# A nanobody interface on a FimD/PapC C-terminal domain

The surface covered by the binder consisted of several short β-strands and their adjoining loops, with exposed aromatic rings set among polar side chains. It belonged to a FimD/PapC C-terminal domain-containing protein from Shewanella, and the binder was a nanobody of 116 residues. Every structure and binding outcome described here came from computation rather than experiment.

Target sequence: MVKLSYKTKQGSLILVKATYNGKPLPFGAYVTDSQNNHIGTVGQGGILYARVEQNSGKLNIQWSELENCAIDYQIKEEKQDGVHKLNSICH

Starting nanobody: QVQLVESGGGLVQPRGSLRLSCAASGFTFSIFFMSWYRQAPGKEREMVSTIYVSTGITNYSDSVKGRFTISRDNAKNTVYLHMNSLKPEDTAVYYCNAFSPYETPWGQGTQVTVSS

Co-folded model of the target and the binder:
Amino acid sequence: MVKLSYKTKQGSLILVKATYNGKPLPFGAYVTDSQNNHIGTVGQGGILYARVEQNSGKLNIQWSELENCAIDYQIKEEKQDGVHKLNSICH
Amino acid sequence: QVQLVESGGGLVQPRGSLRLSCAASGFTFSIFFMSWYRQAPGKEREMVSTIYVSTGITNYSDSVKGRFTISRDNAKNTVYLHMNSLKPEDTAVYYCNAFSPYETPWGQGTQVTVSS
Repeated sequence: MVKLSYKTKQGSLILVKATYNGKPLPFGAYVTDSQNNHIGTVGQGGILYARVEQNSGKLNIQWSELENCAIDYQIKEEKQDGVHKLNSICH
Repeated sequence: QVQLVESGGGLVQPRGSLRLSCAASGFTFSIFFMSWYRQAPGKEREMVSTIYVSTGITNYSDSVKGRFTISRDNAKNTVYLHMNSLKPEDTAVYYCNAFSPYETPWGQGTQVTVSS
């Protein structure tokens, strides 16, 4: 291939099974980073899908104007091409 | 093969309007949301607007709220960015991005130039 576009680097895909107040995260909740980039969403079964550029950080999850929570995540391996599955509690 | 194709960019006068389109094809997995980003020369790429497919929820950066509208064609995987009240500061390459479970492809971009 003669050239790659301006996207030569991609973050890691994480799948987070998480609860908020003992219940699965709401379907369709959106996930942002601290810079308000939209990096993921909650799919079926309360599974959060996000693409993150660092091995640790904070995910902000929101599903209404007033309803939100946050997850602090950590990926053990520093560099990944695959999918990382995590369990967490959203606070 | 997943592909995003942007179109609709061009040269426009201040206070003018443009409509950008992003057509998605080749997806075998559901697209969860689609976003517009932009990058001006010498600046970092920044989120402009996002639309979530299943809920229809939209989100906008503060710099474009009230001036830009994102929408999606229900019959096709196509999103639009309706840009009104354009300013020279909106000059940038606009990129489409789509998030699906295993791929987050980017388009090649479409140039928007707002004359000063």

Numbering is sequential along each chain and follows no antibody scheme. In the starting model, CDR1 lay across the middle of the site, around target residues G40 and T41. CDR2 faced the target's F27, Y30 and H38, while CDR3 covered its L13, Y49 and R51. Each trial was compared with the parent sequence, the best design available at that point.

## The three loops across the target strands

The first trial made T55E in CDR2, and predicted binding moved sharply downward. T55 had only grazed target G28, and the variant could not be placed reliably on the target. One inference is that a longer, charged side chain was costly in a spot where it had to shed water without finding a partner.

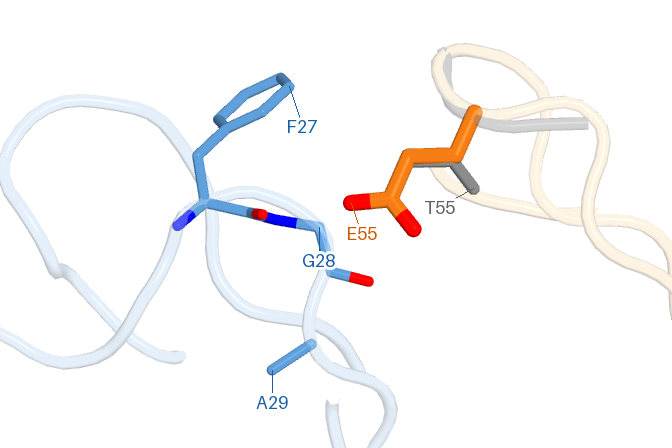
T55E, laid onto the parent's pose beside target F27, G28 and A29, with the old side chain gray, the new one orange and target residues blue. Throughout, dashed lines are the polar contacts of just the one model drawn; a bond that most other predictions lack is treated as absent in the text.

The pair F32I and S54R weakened modelled binding. In the parent sequence, F32 had rested against target T41 and Y49, and S54 against target F27. No dependable pose emerged for the variant. Either the loss of a broad ring or the crowding of a small site by arginine could have been responsible.

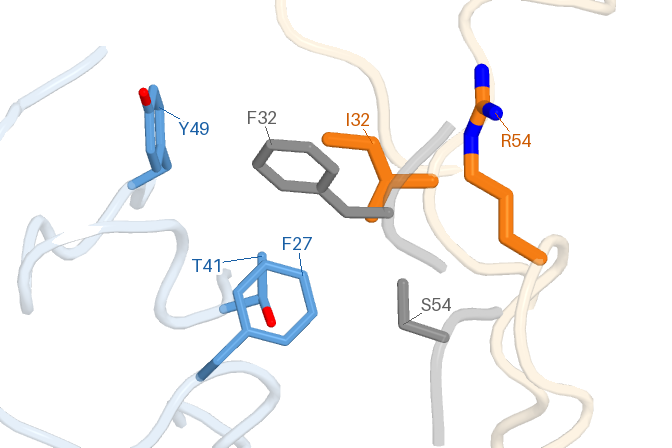
F32I and S54R with target F27, T41 and Y49.

With P101V in CDR3, predicted binding held about steady. Valine kept proline's contact with target Y49, reached L13 and made a backbone hydrogen bond to R51. Elsewhere, binder Y52 stopped packing against target H38, which may have offset these gains. The mutation was not carried forward.

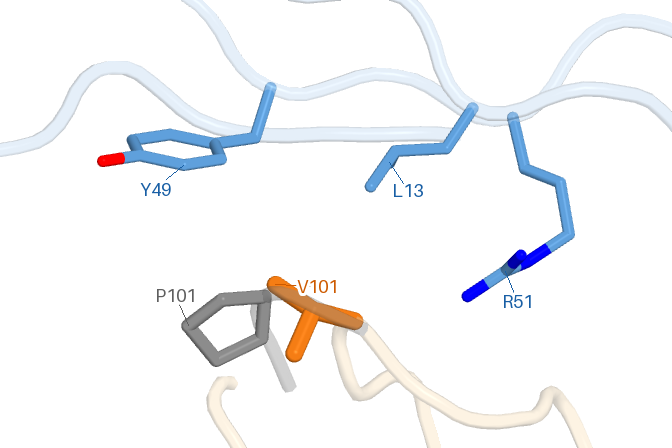
P101V with target L13, Y49 and R51.

Introducing Y52F and S54D into CDR2 greatly decreased the expected affinity. Y52 had sat against target Y30, H38 and T41 and hydrogen-bonded to H38. Phenylalanine lacked its hydroxyl, while aspartate brought a charge to the position beside target F27. Both were plausible liabilities, but they were made together and the resulting pose was uncertain.

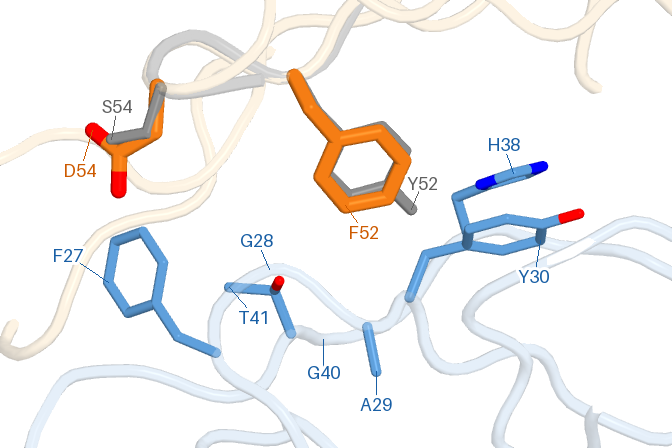
Y52F and S54D, laid onto the parent's pose near target F27, Y30, H38 and T41.

The computed verdict on F33L in CDR1 was much poorer binding. F33 had spanned the target stretch from H38 to T41, and with leucine the complex had no well-defined arrangement. A glycine such as target G40 leaves the backbone exposed, and a flat ring probably covered it better than a branched side chain could.

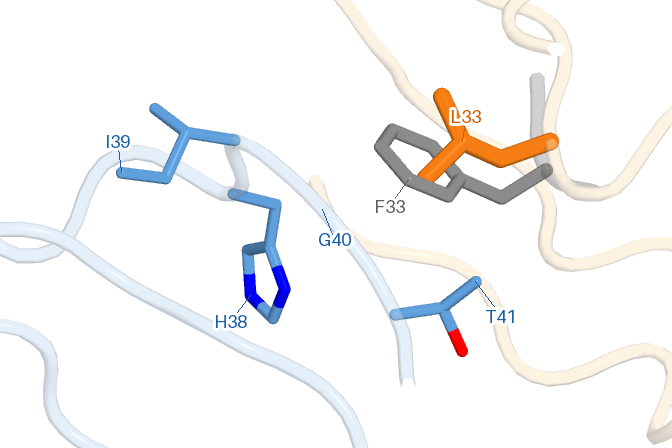
F33L with target H38, I39, G40 and T41.

## Polar contacts at target Y30, H38 and R51

After N59R in CDR2, modelled binding moved upward. Asparagine had touched and hydrogen-bonded to target H38. Arginine still lay against H38 but also extended to target Y30, packing on it and shifting the hydrogen bond there. Its length apparently let one side chain engage both rings, and N59R entered the parent sequence.

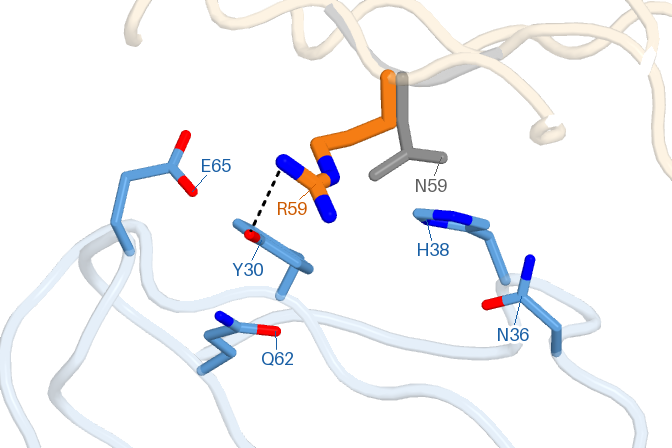
N59R with target Y30, N36, H38, Q62 and E65.

T104L in CDR3 greatly weakened predicted binding. Threonine had both contacted target R51 and hydrogen-bonded to it, whereas the leucine variant yielded no trustworthy pose. A small hydroxyl-bearing residue probably suited this charged neighbour better than a larger hydrocarbon, which could offer no side-chain hydrogen bond.

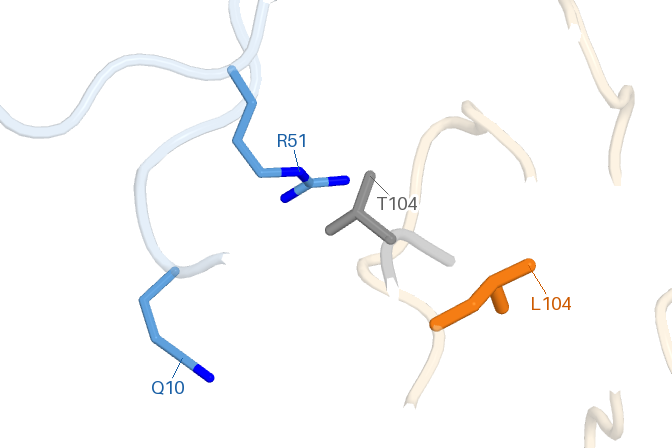
T104L with target Q10 and R51.

With R59Y, computed binding weakened. Tyrosine remained against target Y30 and H38, but the hydrogen bond to Y30 disappeared, along with the positive charge. Covering the two rings therefore seemed to be only part of what arginine supplied, and R59 was retained.

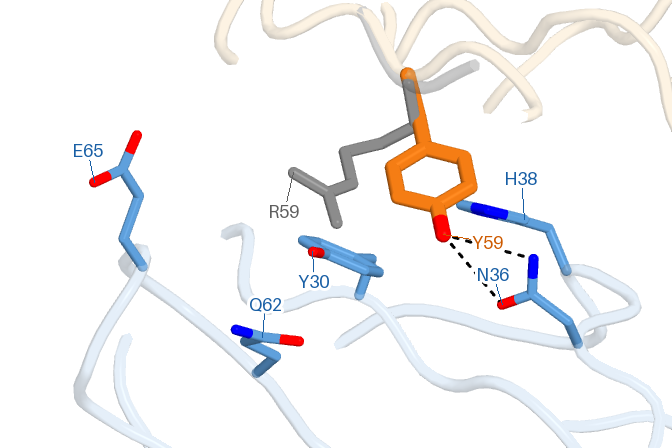
R59Y with target Y30, N36, H38, Q62 and E65.

## The aromatic centre and its margins

Introducing F32M and Y52S markedly decreased the predicted affinity. The two original rings had shared target T41, with F32 also meeting Y49, and Y52 meeting Y30 and H38. The variant's position on the target was unresolved. Flexible methionine and small serine presumably could not rebuild that surface, although their separate effects remained unknown.

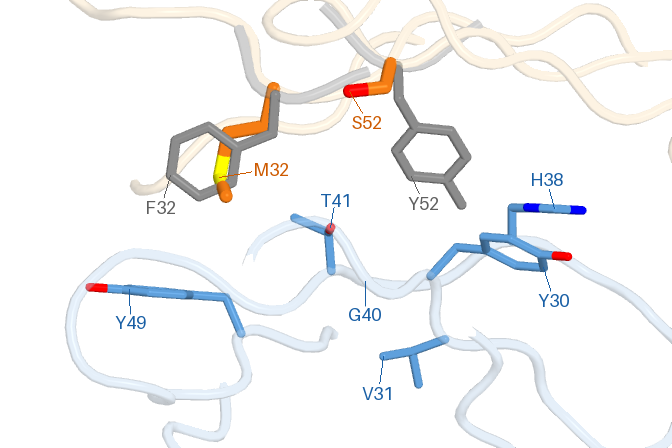
F32M and Y52S, laid onto the parent's pose near target Y30, H38, T41 and Y49.

For T55L in CDR2 together with Y102M in CDR3, the computed verdict was improved binding. Leucine packed against target F27, where threonine had merely brushed G28. Methionine gave up tyrosine's contacts with target L13 and V83 and only skimmed R51. A preference for hydrophobic contact at position 55 would fit both this result and that of T55E, but neither new mutation was tested alone. Both joined the parent sequence.

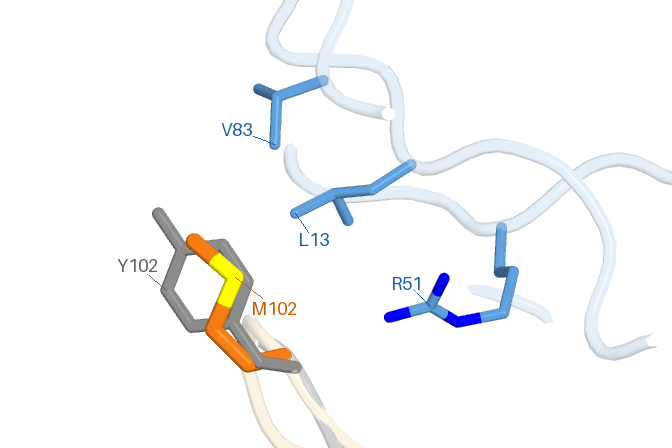
Y102M with target L13, R51 and V83.

## The target's Y30–H38 patch and the surrounding binder loops

Following R59L and the CDR3 mutation S100N, modelled binding fell far below that of the parent sequence. R59 had engaged target Y30 and H38, while S100 had made only glancing contact with R51. No reliable complex was obtained. Losing arginine's polar end was a plausible cause, though the larger residue at position 100 may have contributed.

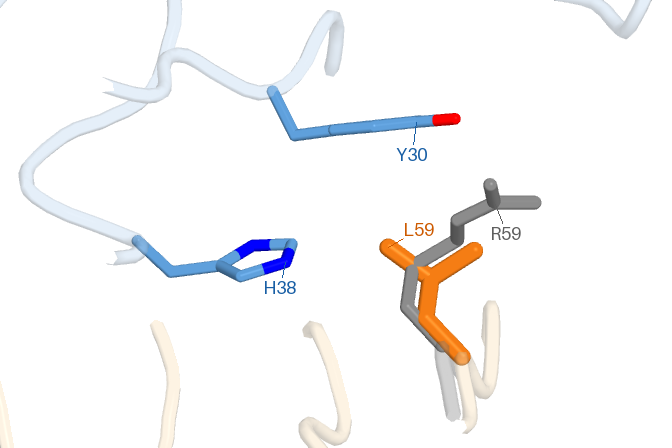
R59L with target Y30 and H38.

R59K weakened predicted binding. Lysine preserved the charge, the packing against target Y30 and H38 and the hydrogen bond to Y30, and binder L55 even gained contact with target G28. The contacts thus did not explain the decline. Arginine's flat guanidinium group may simply have fitted the rings better than lysine's compact amine.

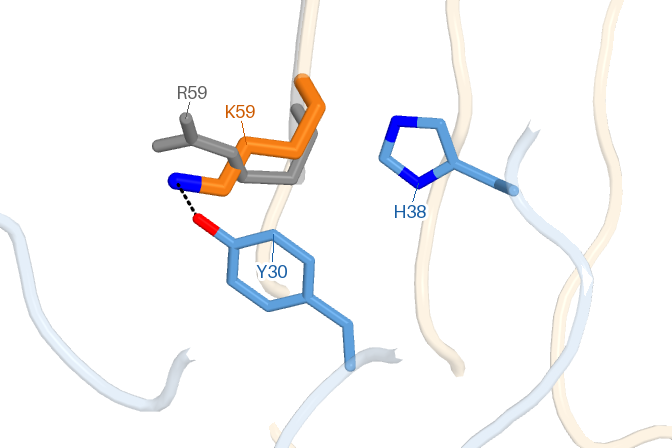
R59K with target Y30 and H38.

With F32G and R59T, expected binding weakened severely. Glycine lost the phenylalanine's hold on target T41 and Y49. Threonine still touched target Y30 and H38, but its hydrogen bond went to H38. Binder F33 also parted from target T41, and binder S54 from target F27, while binder L55 gained G28. The pair appeared to disturb packing beyond the mutated positions.

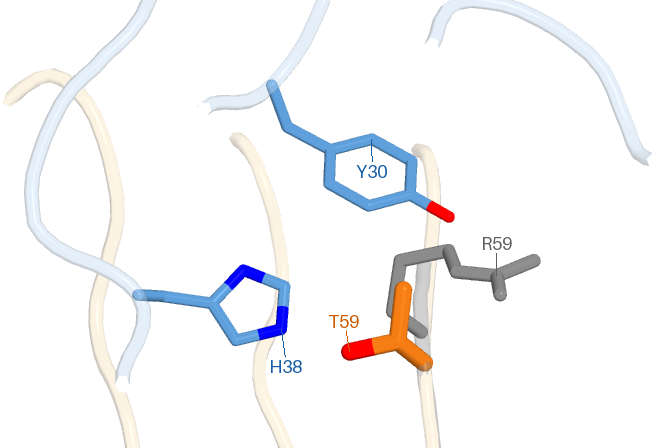
R59T with target Y30 and H38.

Introducing I57F in CDR2 with P101V greatly decreased the computed affinity. Phenylalanine reached target Y30, where isoleucine had scarcely met G28. Valine packed against target Y49 and kept the backbone hydrogen bond to R51 that proline made in this parent. However, binder Y52, L55 and T104 lost their packing on target T41, F27 and R51, respectively. Since P101V had been neutral earlier, the added bulk at position 57 was the likelier cause, although the parent sequence had since changed.

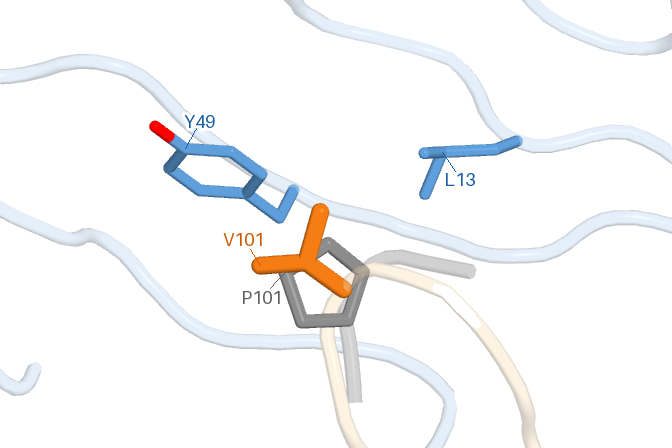
P101V with target L13 and Y49.

The predicted verdict on R59Q was much worse binding. Glutamine retained contact with target Y30 and H38 and the hydrogen bond to Y30, so the contacts again offered no explanation. Arginine may have combined two useful features, a positive charge and a broad flat group. Lysine and tyrosine each kept one and suffered less than glutamine, with its small neutral amide.

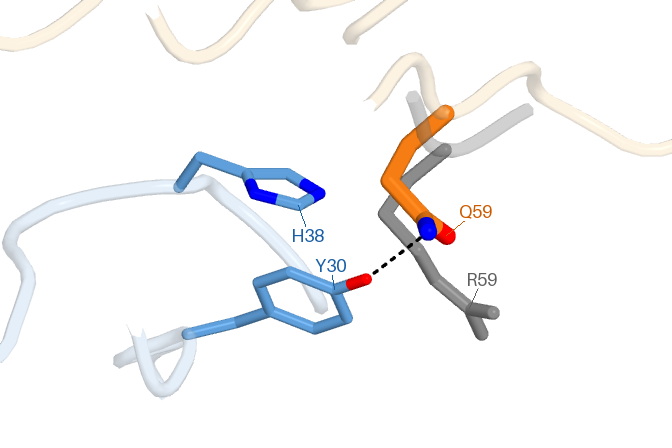
R59Q with target Y30 and H38.

After F29S in CDR1, modelled binding moved upward. Neither phenylalanine nor serine made persistent contact with the target, so direct interactions did not account for the gain. The mutation may have altered how the loop presented binder F32 and F33, but this remained conjecture. F29S was carried forward.

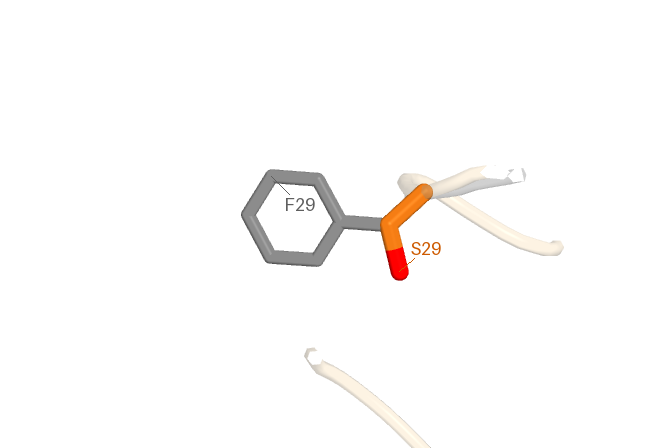
F29S, with no target residue near enough to be drawn.

## The interface as a whole

The best design carried F29S, T55L, N59R and Y102M. It was predicted to bind far better than the starting nanobody, and its interface was modelled with confidence.

Final nanobody: QVQLVESGGGLVQPRGSLRLSCAASGFTSSIFFMSWYRQAPGKEREMVSTIYVSLGITRYSDSVKGRFTISRDNAKNTVYLHMNSLKPEDTAVYYCNAFSPMETPWGQGTQVTVSS

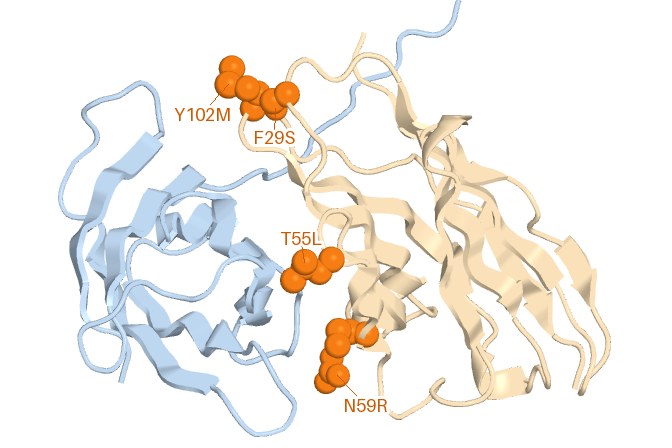
The final complex, with the target pale blue, the binder pale orange and the side chains that differ from the start as orange spheres.

The predictions favored an aromatic centre on the binder: F33 over target H38 to T41, F32 against T41 and Y49, and Y52 against Y30, H38 and T41. Of these, only F33 was mutated alone. Binder F99 covered target I39, Y49, A50 and R51, and framework residues Y37, M47, T50 and W106 added contacts, but none of these was varied.

Around that centre, the models preferred arginine at binder position 59 to span target Y30 and H38, and small, polar threonine at 104 to meet target R51. They also favored serine over phenylalanine at 29 and, less certainly, a hydrophobic residue at 55 beside target F27. They argued against removing the central rings, replacing R59 even conservatively, or placing an acid at 55. Paired mutations further suggested avoiding charge at 54 and extra bulk at 57.